# Designing a minibinder against a Hyphomicrobiales signal recognition particle protein

The target was a Hyphomicrobiales protein annotated as signal recognition particle, possibly a single domain of it. The site was mostly helical and mixed methionines and aromatic residues with polar and acidic side chains.

Target sequence: MNKLVMIGMTFLLLGANAQAQDFEMMQLAQNLGDVLASEEPCGLTYDQDAIAAFIADKVPADDMGFNSDLSTMTMGASYMFANMSGSQKTAHCAQTERVAKSYGFIQ

Starting binder, 82 residues: SVILKNKKNFAEGVMPLFVEQLKEGGPTKKELKRMVAILDFLFKQVDAQAELDGQKGSKMFIDVKAEYKKVRKEVLEAIKNA

Folding the sequences together gives this model.
């Protein structure tokens, strides 16, 4: 294989890894955003240091887009929650409590 | 179900939010580019689930896809003008 082909294959592998990490970080922002949006309307009170620790553990320090993505996902989830029926809210809040416990945000 | 939750979050959460933000005209060019990435990510979830459920021909999916294309085009036009 010549030098150009090897360089091209290396870029493809690096590009695929970057795409997978961006996808994983968007998925994390979506899941976290749903849990954060539900704190107040579900009557929950999260440990703020635990939230910071969770983000520090899961999000690379050089991910400059995560906070913007998280803010957008949180706002979108709040909009969805506001449109739920009372029974949908009750079911959603029960699940949110379980996930928040799993994340360490509540005991 | 997962498909209902993902469709609701996209069609009733993020897409209406983006439409309102475009009307206000506040997003920067960088923010508009992230909006395209988020739209594509969320639509991929809806599209993949519709494929698994055999629902790519349903009115619900066709309407969501059409709205996604419309909002995406509006964001791209906003990027061009930013």
């Amino acid at each position: 294989m010549n030098k150009l082909v090897m360089i091209g294959m290396t870029f493809l592998l690096l590009g695929a890894n970057a795409q997978a990490q961006d996808f994983e970080m968007m998925q994390l922002a979506q899941n976290l955003g749903d849990v954060l949006a539900s704190e107040e309307p579900c009557g929950l009170t999260y440990d703020q240091d635990a939230i910071a620790a969770f983000i520090a553990d899961k999000v690379p320090a050089d991910d400059m887009g995560f906070n913007s993505d998280l803010s957008t996902m949180t706002m979108g989830a709040s909009y969805m929650f506001a449109n739920m029926s009372g029974s949908q809210k009750t079911a959603h809040c029960a699940q949110t409590e379980r996930v928040a416990k799993s994340y360490g945000f509540i005991q | 179900s997962v498909i209902l939750k993902n469709k609701k979050n996209f069609a009733e959460g993020v897409m209406p939010l983006f439409v309102e933000q475009l009307k206000e005209g506040g997003p920067t060019k960088k923010e508009l580019k992230r909006m395209v990435a988020i739209l594509d990510f969320l639509f991929k979830q809806v599209d993949a689930q519709a494929e698994l459920d055999g629902q790519k021909g349903s009115k619900m999916f066709i309407d969501v896809k059409a709205e996604y294309k419309k909002v995406r085009k509006e964001v791209l036009e906003a990027i061009k003008n930013a």

All structures and changes in binding were computed, not measured. Each step was made on, and compared with, the best design so far, called the working design.

## Where helices 1 and 2 met the target

Step 1 was G13L+F41I+Q45F. Binder G13 grazed target G76, Y79 and M80, F41 packed against target F23, M26, Q27 and M73, and Q45 hydrogen-bonded to target Q27 and Q30. The predicted effect was strongly negative. No reliable pose emerged, so crowding, lost aromatic packing and lost hydrogen bonds all remained possible causes.

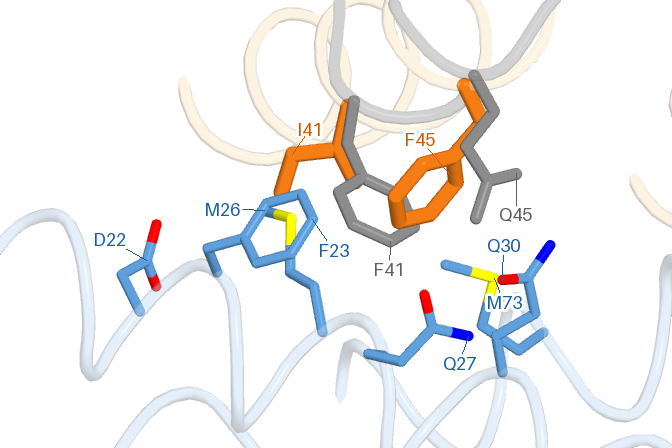
F41I+Q45F overlaid on the earlier pose near target F23, M26, Q27, Q30 and M73, with old side chains gray, new ones orange and target residues blue. Each close-up shows one of several predicted models, with close polar atoms joined by dashes; only those that persist from model to model count as bonds in the text.

Step 2 tried G13S alone, at the glycine that skimmed the target. This was expected to help greatly, and it entered the working design. Serine hydrogen-bonded to the backbone of target G76 and packed against G76 and Y79, while binder F10 gained contacts with target Q30, M73 and A77. A small polar side chain may have helped seat helix 1 in this design.

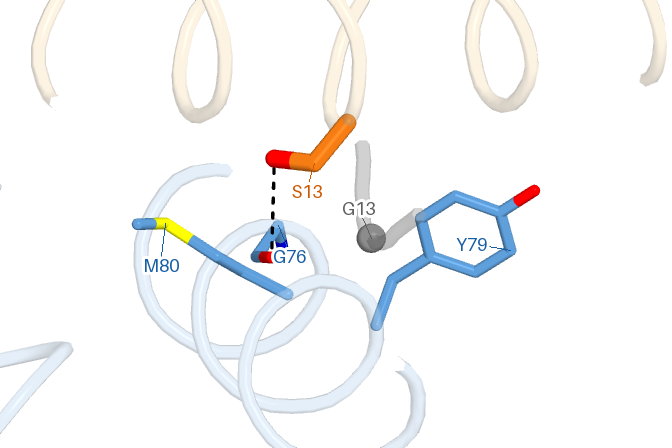
G13S beside target G76, Y79 and M80.

Step 3, N9S+F18Y, changed an asparagine resting on target M80 and a phenylalanine resting on target T72. The pair was expected to hurt badly. The complex could not be modelled with confidence. Burying tyrosine's hydroxyl may have been costly, but that substitution was not isolated.

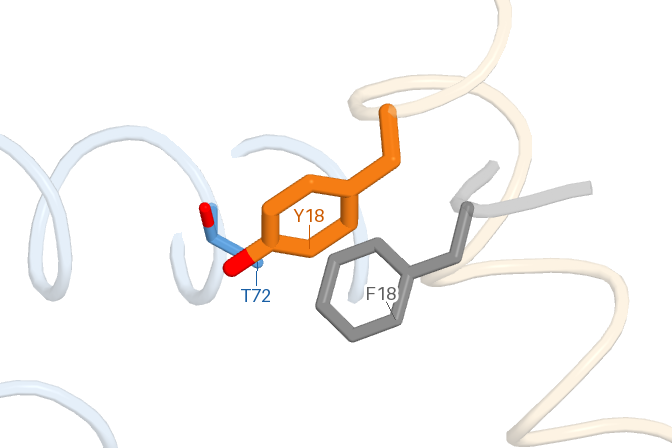
F18Y overlaid on the earlier pose by target T72.

Step 4 was F41I+K80Q. Binder F41 lay against target F23, M26, Q27 and M73, whereas binder K80, in helix 3, had no stable target contact. A large negative effect was predicted, with no dependable pose. F41I was the likelier cause, since a short, branched isoleucine cannot cover the same surface as a ring.

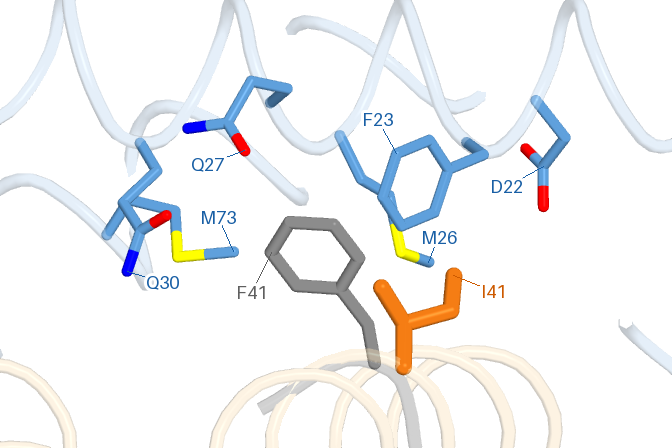
F41I overlaid on the earlier pose among target F23, M26, Q27 and M73.

## The acidic patch and the interface margins

Step 5 combined R34D+E77T. Binder R34 formed salt bridges with target D22 and D69, and binder E77 had no lasting target contact. The change was expected to hurt severely. No convincing pose was found, plausibly because aspartate brought a negative charge to an acidic patch.

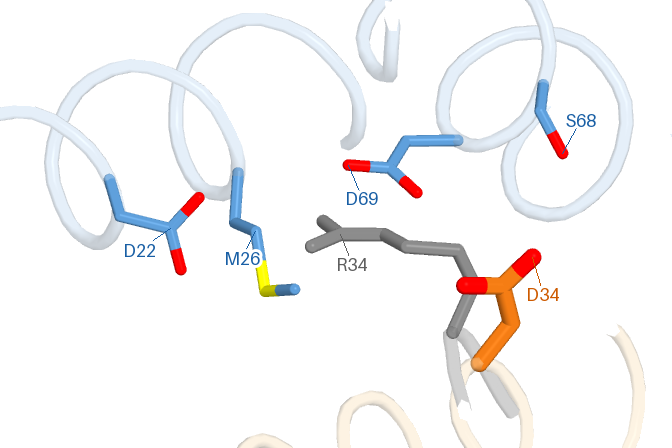
R34D overlaid on the earlier pose near target D22 and D69.

Step 6 was P16L+A37K. Binder P16, initially against target Y79, no longer touched it consistently, and A37 only brushed target M26. The predicted effect was positive, and both were carried forward. L16 packed against target Y79, while K37 still only brushed M26. Leucine may have added hydrophobic contact and regularized the helix, though the credit could not be divided.

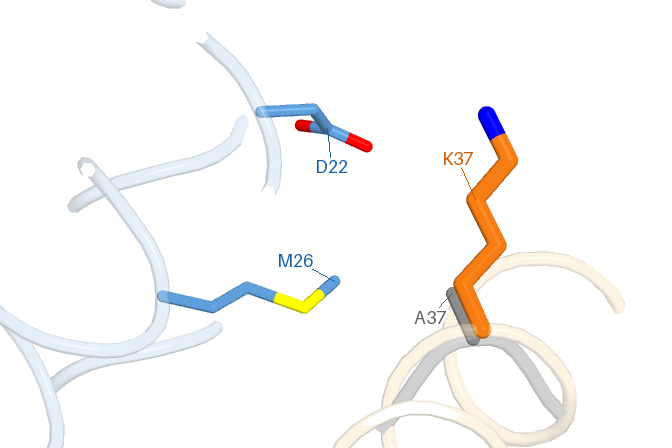
A37K near target D22 and M26.

Step 7 made N9S+V19P+E20K. Of these binder residues, only N9 had a steady contact, with target M80. Together they were expected to hurt greatly. The binder could not be placed reliably. Proline, which lacks a backbone NH, may have disrupted helix 1.

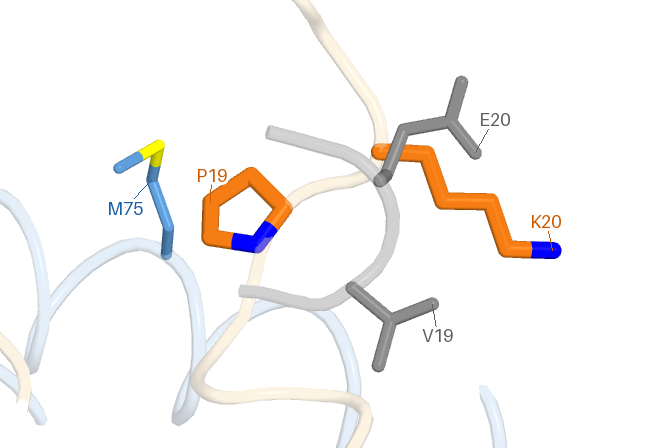
V19P+E20K overlaid on the earlier pose near target M75.

Step 8, R34E+L42I+Q45G, altered binder residues that paired with target D22 and D69, packed against target M73, and hydrogen-bonded to target Q27 and Q30, respectively. The predicted effect was very negative, and no trustworthy pose resulted. Charge repulsion, altered packing and a helix loosened by glycine could each have contributed.

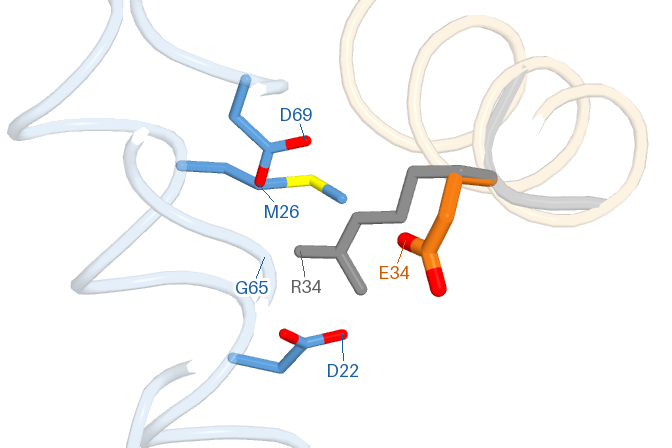
R34E overlaid on the earlier pose near target D22 and D69.

Step 9 made R34H alone, replacing the arginine that bridged target D22 and D69. It was expected to hurt. Histidine hydrogen-bonded to target D69, but the salt bridges disappeared, as did binder I38's contact with D69. The patch apparently preferred arginine's reach and charge to a shorter, mostly neutral ring.

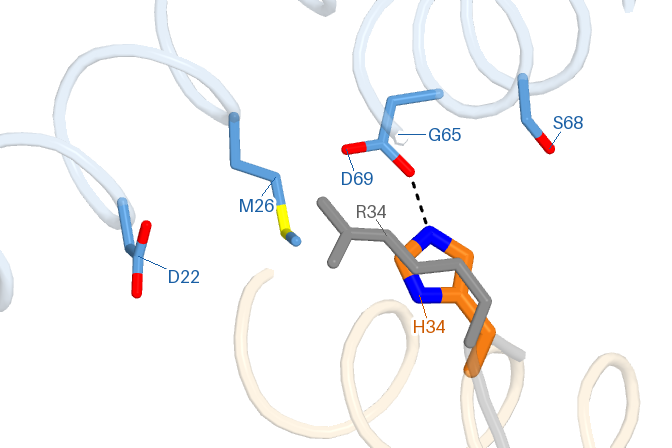
H34, from R34H, near target D22 and D69.

Step 10 was N6H+R34P+Q45L. Binder N6 grazed target M80, R34 held its salt bridges, and Q45 bonded to target Q27 and Q30. The prediction was strongly negative. The binder took a different pose, with H6 making no stable contact, P34 against target M75, and L45 against target F23, M26, Q27 and Q30. The new packing apparently did not replace the lost polar interactions.

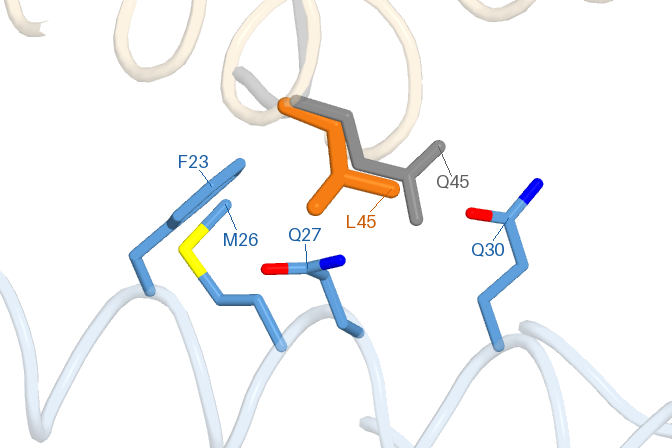
Q45L near target F23, M26, Q27 and Q30, with the old binder overlaid on the new pose.

## Helix 3 and the packing surfaces

Step 11, V64F, enlarged a helix 3 residue with no regular target contact. The predicted effect was neutral, and the working design stayed unchanged. F64 also stayed clear of the target, which probably explained the result, although binder F10 lost contact with target G76 and binder L42 with target M73.

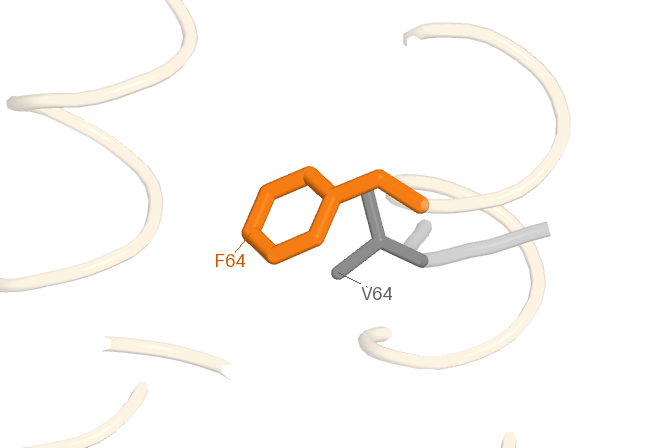
V64F, with no target residue close enough to draw.

Step 12 was F10Y, at the binder ring nestled among target Q30, M73, G76, A77 and M80. Its predicted effect was negative. Tyrosine kept those contacts and added a hydrogen bond to the backbone of target M73, so contacts alone did not explain the loss. Stripping water from the hydroxyl may have cost more than the bond returned.

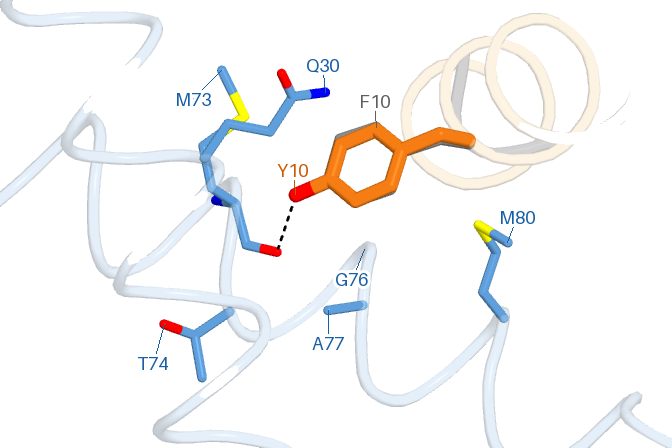
F10Y among target Q30, M73, G76, A77 and M80.

Step 13 introduced Q21M+R34A+L42M. Binder Q21 lightly touched target M75, R34 paired with target D22 and D69, and L42 lay against target M73. These were expected to hurt heavily, and no credible pose formed. Losing arginine's charge was a likely contributor, in line with R34H.

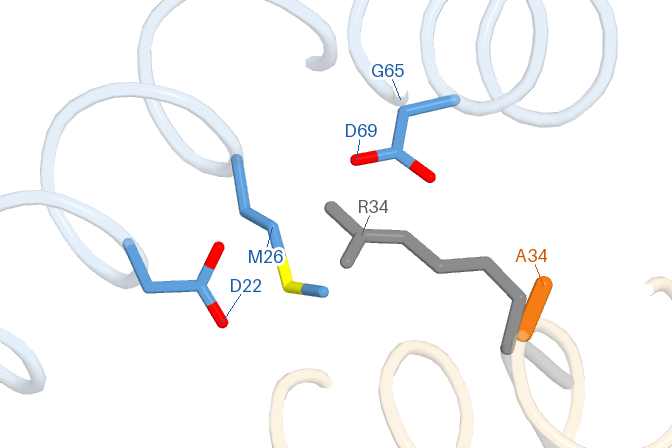
R34A overlaid on the earlier pose near target D22 and D69.

Step 14 was F10P+L16M+I38V. Binder F10 filled its pocket around target M73 and A77, L16 rested on target Y79, and I38 on target D69 and T72. The predicted effect was sharply negative. P10 retained only target M80, M16 kept Y79, and V38 merely skimmed the surface. Binder V14 gained target T72, while Q45 lost its bond to target Q27. The smaller residues at 10 and 38 probably left the interface underfilled.

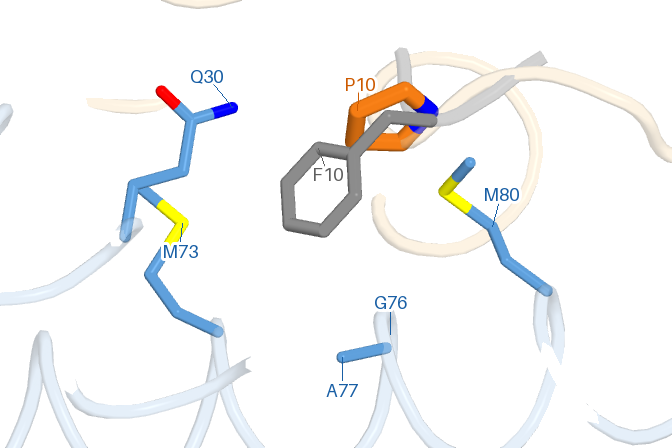
F10P near target Q30, M73, G76, A77 and M80.

## Close approaches along the binder helices

Step 15 combined N9S+S13G+K44M. Binder N9 lay on target M80, S13 on target G76 and Y79, and K44 had no persistent target contact. The set was expected to help and became the working design. S9 kept target M80, G13 grazed G76 and Y79, and M44 made no steady contact. Binder K5 gained a hydrogen bond to the backbone of target N83, and V14 packed against target T72. Meanwhile, binder I38, F41 and Q45 lost target D69, F23 and Q27, respectively.

Smaller side chains may have let helix 1 settle differently, but no substitution could be credited alone. Serine's earlier advantage at 13 seemed to depend on context, and N9S, present in steps 3 and 7, was evidently not always harmful.

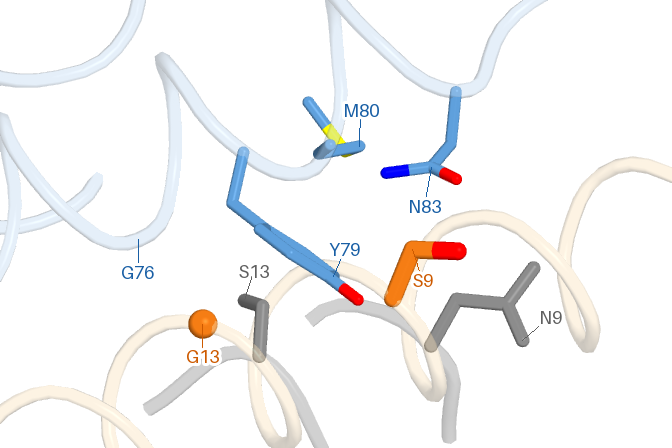
N9S+S13G near target G76, Y79, M80 and N83.

Step 16, V14H, replaced the valine now resting on target T72. It was expected to hurt greatly. Histidine packed against target G76 instead, and binder F41 gained target F23 and Q30, but K5 lost its bond to target N83 and S9 left target M80. The larger, polar ring probably displaced helix 1.

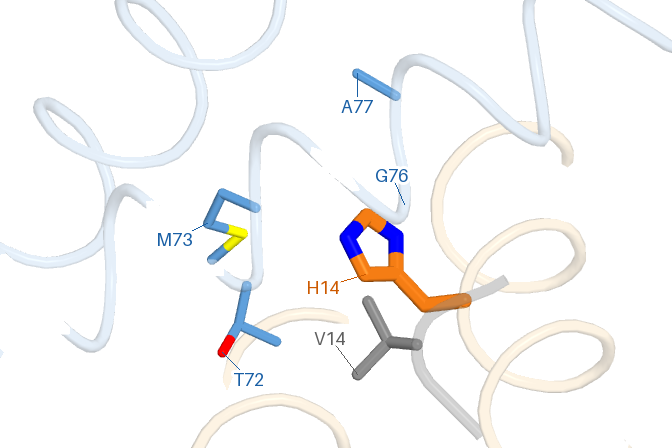
V14H near target T72, M73, G76 and A77.

Step 17 was V14F+R34Y+I38N. Binder V14 and I38 both contacted target T72, while R34 bridged target D22 and D69 and lay against M26. The predicted effect was strongly negative, with no reliable pose. Added bulk, lost charge and a polar residue in a packing position were all plausible causes.

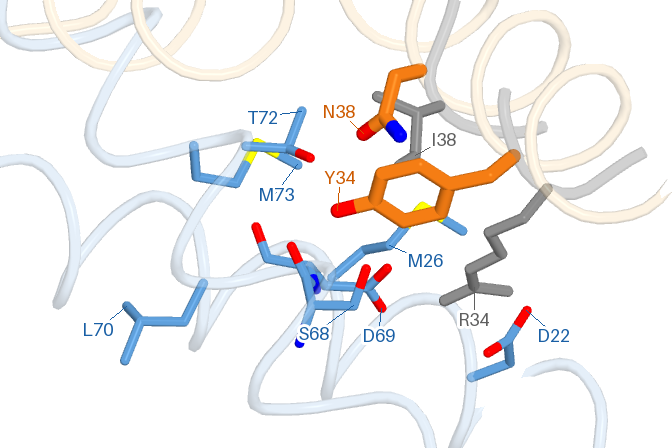
R34Y+I38N overlaid on the earlier pose near target D22, M26, D69 and T72.

Step 18 made K37M+Q45G. Binder K37 brushed target M26, and Q45 hydrogen-bonded to target Q30. The pair was expected to hurt badly. No pose was modelled with confidence. Glycine removed a hydrogen-bonding side chain and may have loosened helix 2, though losing lysine's charge near the acidic patch could also have mattered.

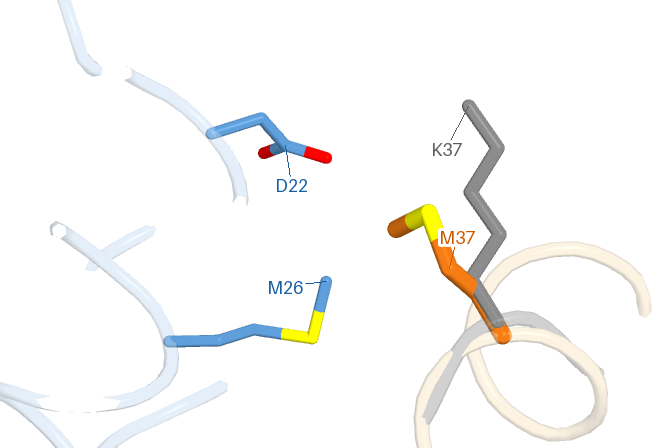
K37M overlaid on the earlier pose near target D22 and M26.

## The interface as a whole

The best design came from step 15 and differed from the start by N9S+P16L+A37K+K44M, with position 13 back to glycine. It was predicted to bind far better than the starting design, with a confidently modelled interface.

Final sequence: SVILKNKKSFAEGVMLLFVEQLKEGGPTKKELKRMVKILDFLFMQVDAQAELDGQKGSKMFIDVKAEYKKVRKEVLEAIKNA

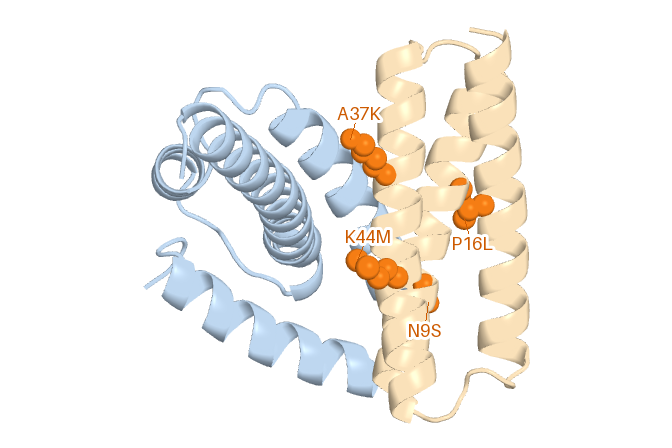
The final complex, with the target pale blue, the binder pale orange and side chains differing from the start as orange spheres.

On helix 1, the predictions favored phenylalanine at binder position 10, in the pocket of target Q30, M73, G76, A77 and M80, and compact valine at 14 against target T72. Small residues suited 9 and 13. Binder L16, L17 and F18 supplied hydrophobic packing along target Y79, M75 and T72, while K5 reached the backbone of target N83.

On helix 2, they favored arginine at 34 for target D22 and D69. The best design also kept hydrophobic I38, F41 and L42 over target T72, M26 and M73, and Q45 bonded to target Q30, although these were only changed in combinations.

Single substitutions argued against a hydroxyl on the ring at 10, a bulky polar residue at 14 and histidine at 34. Less directly, the predictions disfavored negative charge facing the acidic patch, smaller side chains at 38 and 41, loss of glutamine at 45 and new prolines in the contact helices.